Editing a minibinder against a type I restriction-modification specificity protein

A tyrosine stands out among the leucines, isoleucines and charged side chains that line the helices of this binding site. It belongs to the target, a bacterial type I restriction modification DNA specificity domain-containing protein. All structures and outcomes here come from a structure prediction model, not from measurement, so real binding may differ.

Target sequence: MTSPFVSLKSLSEIADLQTSKSLIKGLNDSLYTQYGNDVKTSFADLGTSYSGLSGKSIQDFGSGKPFITYLNVYSNNVINEKEFQFVAIKDDEKQNIVKYGDVLFTLSSETPEEVGIGSVYLGKEEVYLNSFCFGIHITKTKVAFPPYLSYYVASTPFRKFIYPYAQGSTRFNLCKANFEKASIILPSLENQKRIYSILKRIAYKIETEKNLLGLYNSQKLYMLCQMFI

Starting binder, 78 residues: MTKKQREKLRQVVPRVPAEVHGEMRILLKEVLKAQGAEEKFPARAEEQKKHFQGLEKKHLRIVDEVLDEVDAEEEAAQ

The binder's first helix meets that tyrosine, Y35, and rests against target leucines including L23, L27 and L31. Its second helix runs along the target's I198, I202 and I206, with acidic side chains facing the target's R194, R201, K205 and E209 flank. Each step edits the binder and is compared with the running best, initially the starting design.

Step 1. Q: Binder H51, in the second helix, only grazes the target's S12. What does H51R do? A: It is predicted to be very damaging, and the starting design stays. The model cannot place the variant with confidence, so its contacts are unknown. A long, positively charged arginine may be hard to accommodate here, but the original light contact does not explain so large a loss.

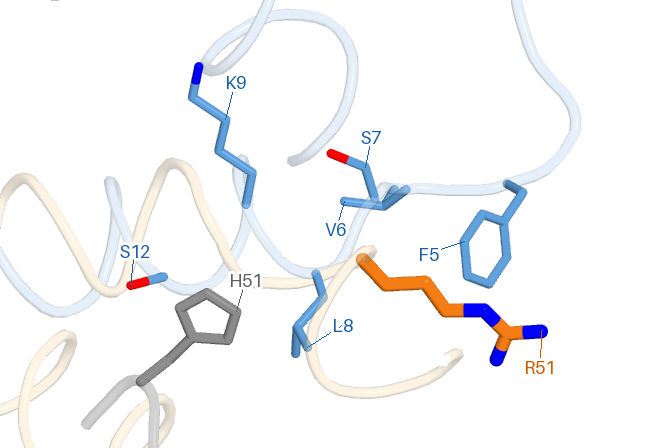
H51R laid onto the starting pose near target residues including L8, K9 and S12, with the old side chain gray, the new one orange and the target's residues blue. Only one of the repeated predictions is pictured each time, with dashes for its possible hydrogen bonds; the discussion ignores those that don't recur across predictions.

Step 2. Q: Binder H51 sits by the target's S12, and binder L67, further along the second helix, packs against the target's I198. How does H51Q/L67A fare? A: The pair comes out far behind in the prediction and is dropped. No reliable pose emerges. Alanine would offer I198 much less hydrophobic surface, but the histidine changes too, so neither edit can be blamed alone.

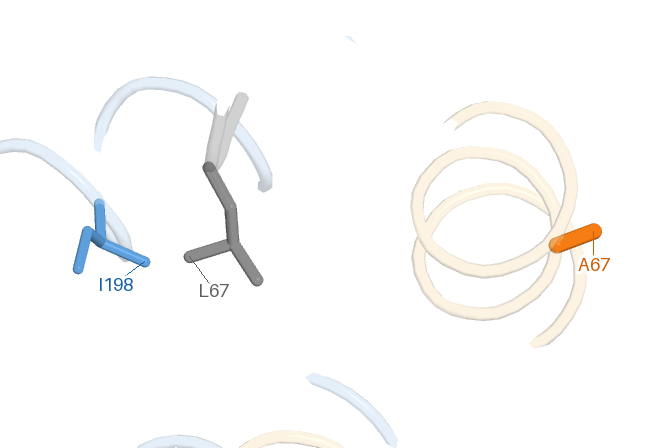
L67A overlaid on the starting pose beside the target's I198.

Step 3. Q: Binder E65, in the second helix, forms a salt bridge with the target's K205. What follows from E65Q? A: A large predicted loss, which leaves the running best unchanged. How this variant docks is uncertain. Glutamine keeps nearly the same shape without the charge, suggesting that negative charge is useful near this lysine.

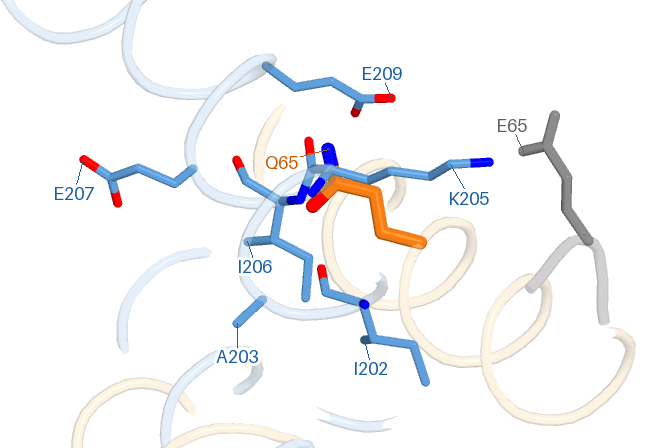
E65Q on the starting pose, with target residues including I202, K205, I206 and E209.

Step 4. Q: Binder F52, in the second helix, brushes the target's S12 and A15. What happens with F52W? A: The design ranks far lower and is set aside. There is no trustworthy complex to inspect. Tryptophan's larger ring system may fit poorly against the target or within the binder itself.

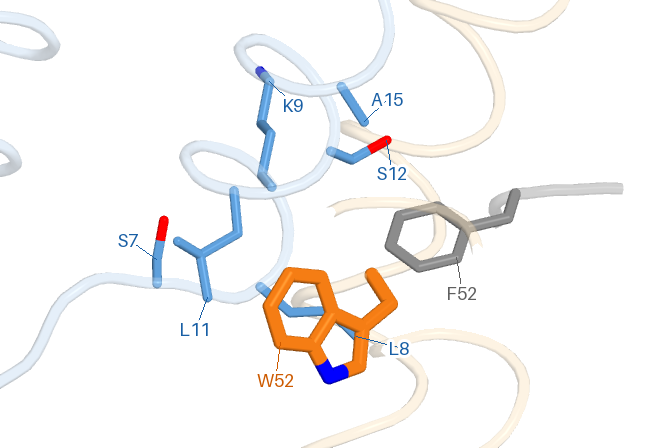
F52W superimposed on the starting pose near target residues including L8, L11, S12 and A15.

Step 5. Q: Binder Q5, in the first helix, packs against the target's Q34 and hydrogen-bonds to its Y35, while binder H51 lightly touches the target's S12. What about Q5Y/H51V? A: Together they are predicted to be very harmful, and neither is kept. The model settles on no dependable arrangement. A bulky tyrosine might disrupt the bond to Y35, and valine is relatively unfavorable in helices, but their effects cannot be separated.

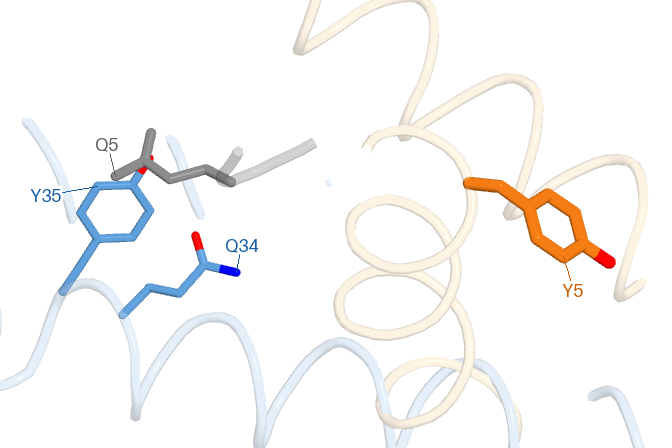
Q5Y drawn on the starting pose next to the target's Q34 and Y35.

Step 6. Q: Binder E69, in the second helix, makes salt bridges with the target's R201 and K205. How does E69I compare? A: It falls far behind the starting design in the prediction and is discarded. Its placement is unresolved. Isoleucine cannot pair with positive charges, which plausibly accounts for the loss.

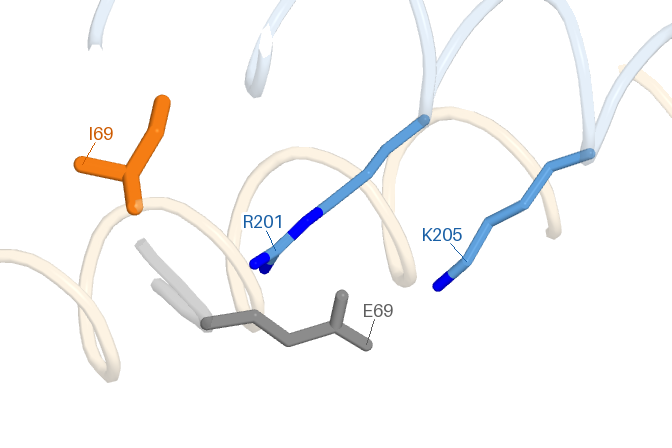
E69I overlaid on the starting pose beside the target's R201 and K205.

Step 7. Q: E69Q replaces the same binder glutamate, the partner of the target's R201 and K205, with its neutral amide. What is the result? A: This too is a large predicted loss, so glutamate remains. Again no convincing pose appears. Since both a hydrophobic replacement and a polar one of similar shape fare badly, the negative charge itself probably matters.

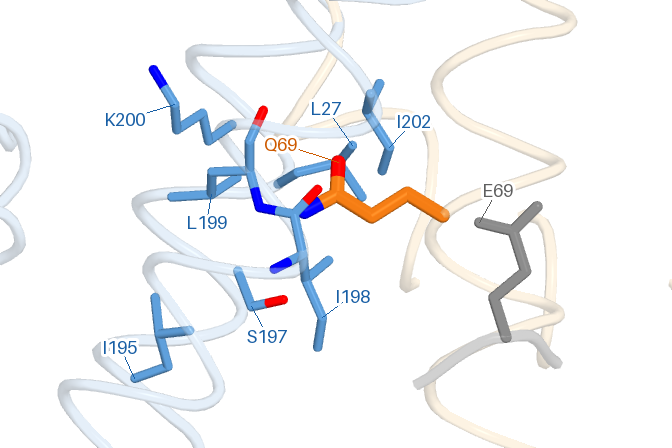
E69Q on the starting pose, with target residues including S197, I198, K200 and I202.

Step 8. Q: In the second helix, binder L55 lies against the target's D16 and binder L67 against its I198. What does L55W/L67M do? A: The variant ranks much lower and is not carried forward. Its contacts cannot be read with confidence. Tryptophan could crowd the surface around D16, or flexible methionine could pack less well than leucine; the pair does not tell us which.

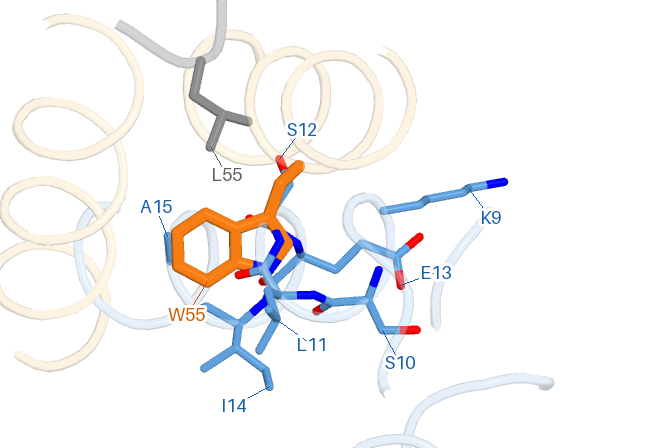
L55W laid onto the starting pose near target residues including L11, S12, I14 and A15.

Step 9. Q: Binder L27, in the first helix, packs against the target's L11, and binder L67 against its I198. How does L27F/L67F turn out? A: It is predicted to be strongly damaging, and both leucines stay. The model finds no clear way to dock it. Both positions remain hydrophobic, so shape may be the difficulty. Position 67 has only been edited alongside another, leaving its own share unknown.

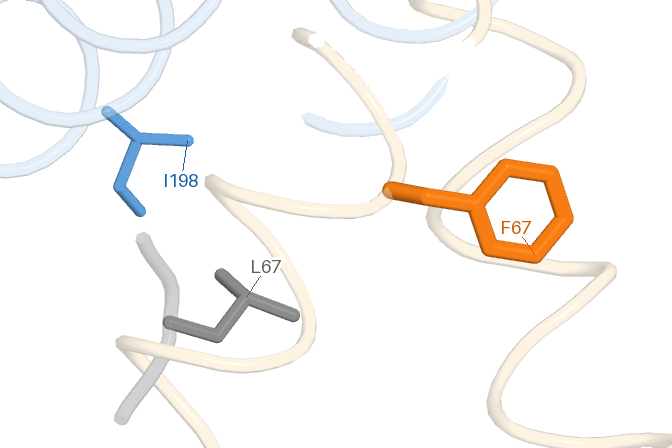
L67F superimposed on the starting pose beside the target's I198.

Step 10. Q: Binder F52 makes only light contact with the target's S12 and A15. What comes of F52R? A: The prediction puts it far behind, and the starting design is still the running best. The pose is again uncertain. With tryptophan also faring badly, phenylalanine's particular size and nonpolar ring may matter, perhaps to the binder's own fold; its slight target contacts do not explain the result.

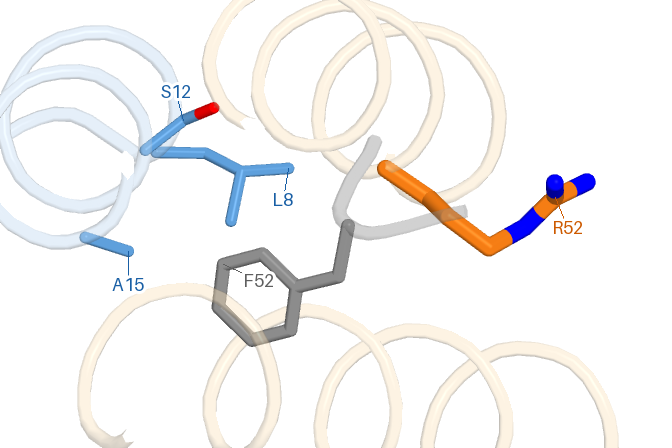
F52R drawn on the starting pose with the target's L8, S12 and A15.

Step 11. Q: Binder E74, late in the second helix, packs against the target's R194 and forms a salt bridge with it. What does E74Q do? A: It is predicted to be advantageous and becomes the running best. Q74 hydrogen-bonds to R194. Elsewhere, binder V70 now packs against R194, binder L55 reaches the target's T19, and binder Q5 gains a hydrogen bond with the target's Q34 that involves the backbone. An amide can keep a polar link to the arginine while perhaps sitting more comfortably near the target's acidic E190, though the gain may also reflect these wider adjustments.

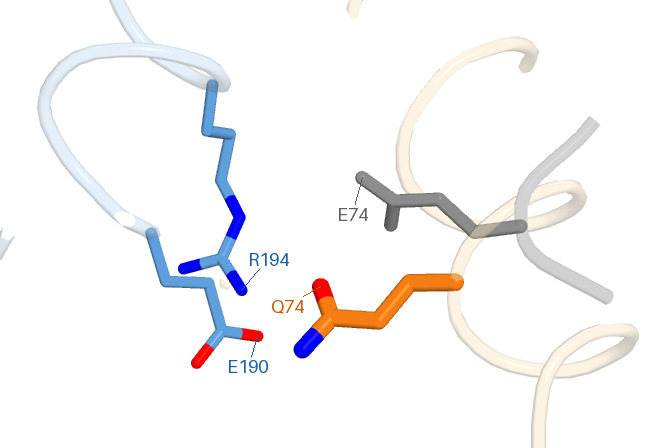
E74Q with the target's E190 and R194.

Step 12. Q: In the first helix, binder K8 skims the target's S30 and Q34, while binder R25 has no lasting target contact. How does adding K8L/R25H work out? A: The pair brings a large predicted gain and joins E74Q in the running best. Binder L8 packs against Q34, and H25 still makes no steady contact. Binder V16 now meets the target's T19, S22 and L23, while binder V13 loses L23 and binder P14 loses T19 and S22. Leucine's packing and this rearrangement could both contribute, but neither edit is tested alone.

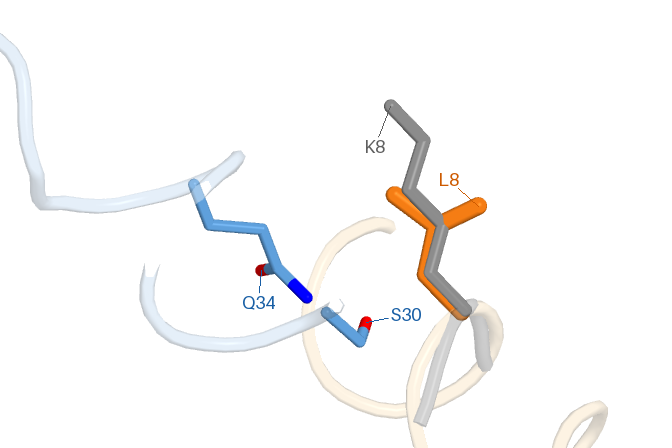
K8L beside the target's S30 and Q34.

Step 13. Q: Binder Q11, in the first helix, has no consistent contact with the target. What is the effect of Q11G? A: It is predicted to be tolerated, ranking about level, and is not adopted. Glycine makes no steady contact either, and the salt bridge between binder D71 and the target's R194 disappears. Neither that bridge nor the glutamine side chain seems essential here.

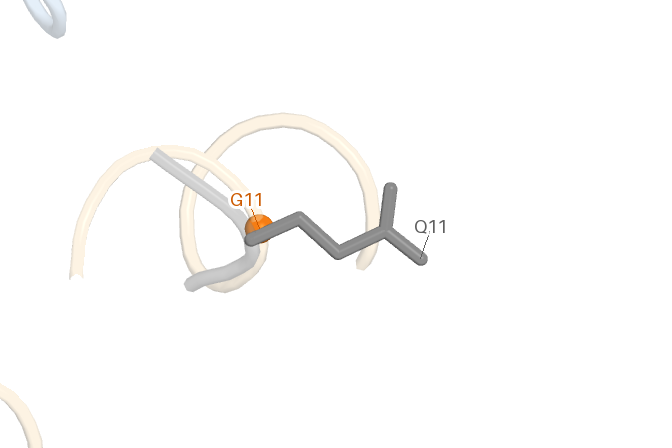
Q11G, with no target residue close enough to be drawn.

Step 14. Q: Binder P17, also in the first helix, makes no steady target contact. What happens with P17T? A: It comes out ahead in the prediction and is kept, along with E74Q and K8L/R25H. T17 just grazes the target's T19, while binder V16 loses its contact with T19 and binder D71 its salt bridge to the target's R194. These contacts do not explain the gain. Replacing rigid proline may let the helix settle better.

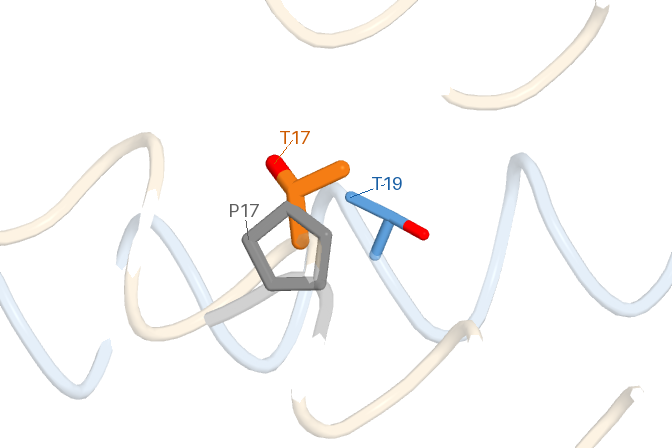
P17T next to the target's T19.

Step 15. Q: In the second helix, binder E47 has no steady target contact, while binder E65 pairs with the target's K205 and lies near its like-charged E209. How does E47M/E65D fare? A: It is predicted to be harmless, with no clear change, so the running best stands. M47 packs against the target's L8, and the shorter D65 makes no steady contact. The new packing might offset the lost bridge. Alternatively, since aspartate keeps the charge that E65Q removes, charge may matter more than direct pairing.

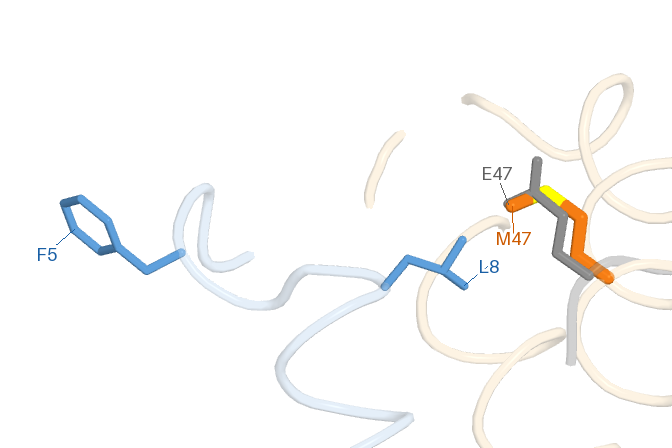
E47M near the target's F5 and L8.

The overall best is the design from step 14, carrying K8L/P17T/R25H/E74Q. It ranks far higher than the start, and its predicted interface is confident.

Final binder: MTKKQRELLRQVVPRVTAEVHGEMHILLKEVLKAQGAEEKFPARAEEQKKHFQGLEKKHLRIVDEVLDEVDAEQEAAQ

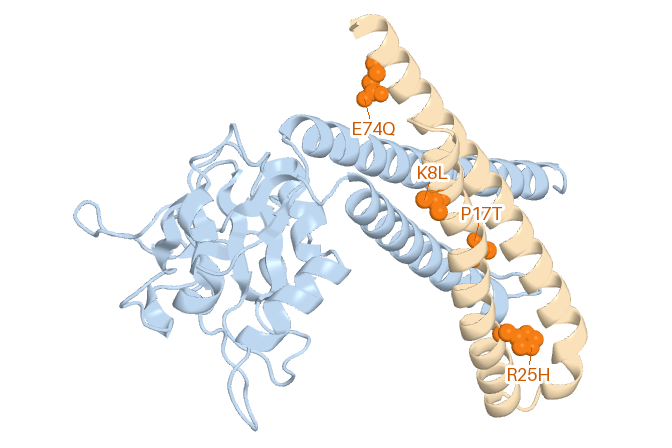
The whole final complex, with the target pale blue, the binder pale orange and the side chains that differ from the start as orange spheres.

What does this target want from a binder? The predictions favor hydrophobic side chains along its helices. Binder L9, V12 and V16 cover the target's stretch from S22 to L31, and binder M24 and L27 meet its L11. Binder I62, V66, L67 and V70 line the target's surface from I198 to I206. Most of these roles are read from the modelled structure, without individual tests.

Beside that surface, the predictions favor acidic residues facing the target's R201 and K205, most clearly binder E69, with negative charge also at position 65. At the target's R194, they prefer neutral Q74 to glutamate. Near the target's Q34 and Y35, the best design keeps binder Q5 and adds binder L8, whose predicted benefit is inseparable from H25. Threonine is favored over proline at binder position 17.

The predictions argue against neutralizing binder E65 or E69, putting arginine at position 51, or replacing F52 with tryptophan or arginine. H51 and F52 barely reach the target at the start, yet in the final model they hydrogen-bond to its D16 and pack against its A15, respectively. Bulky aromatics at binder positions 5, 27, 55 and 67 also call for caution, though they are tried only in paired edits.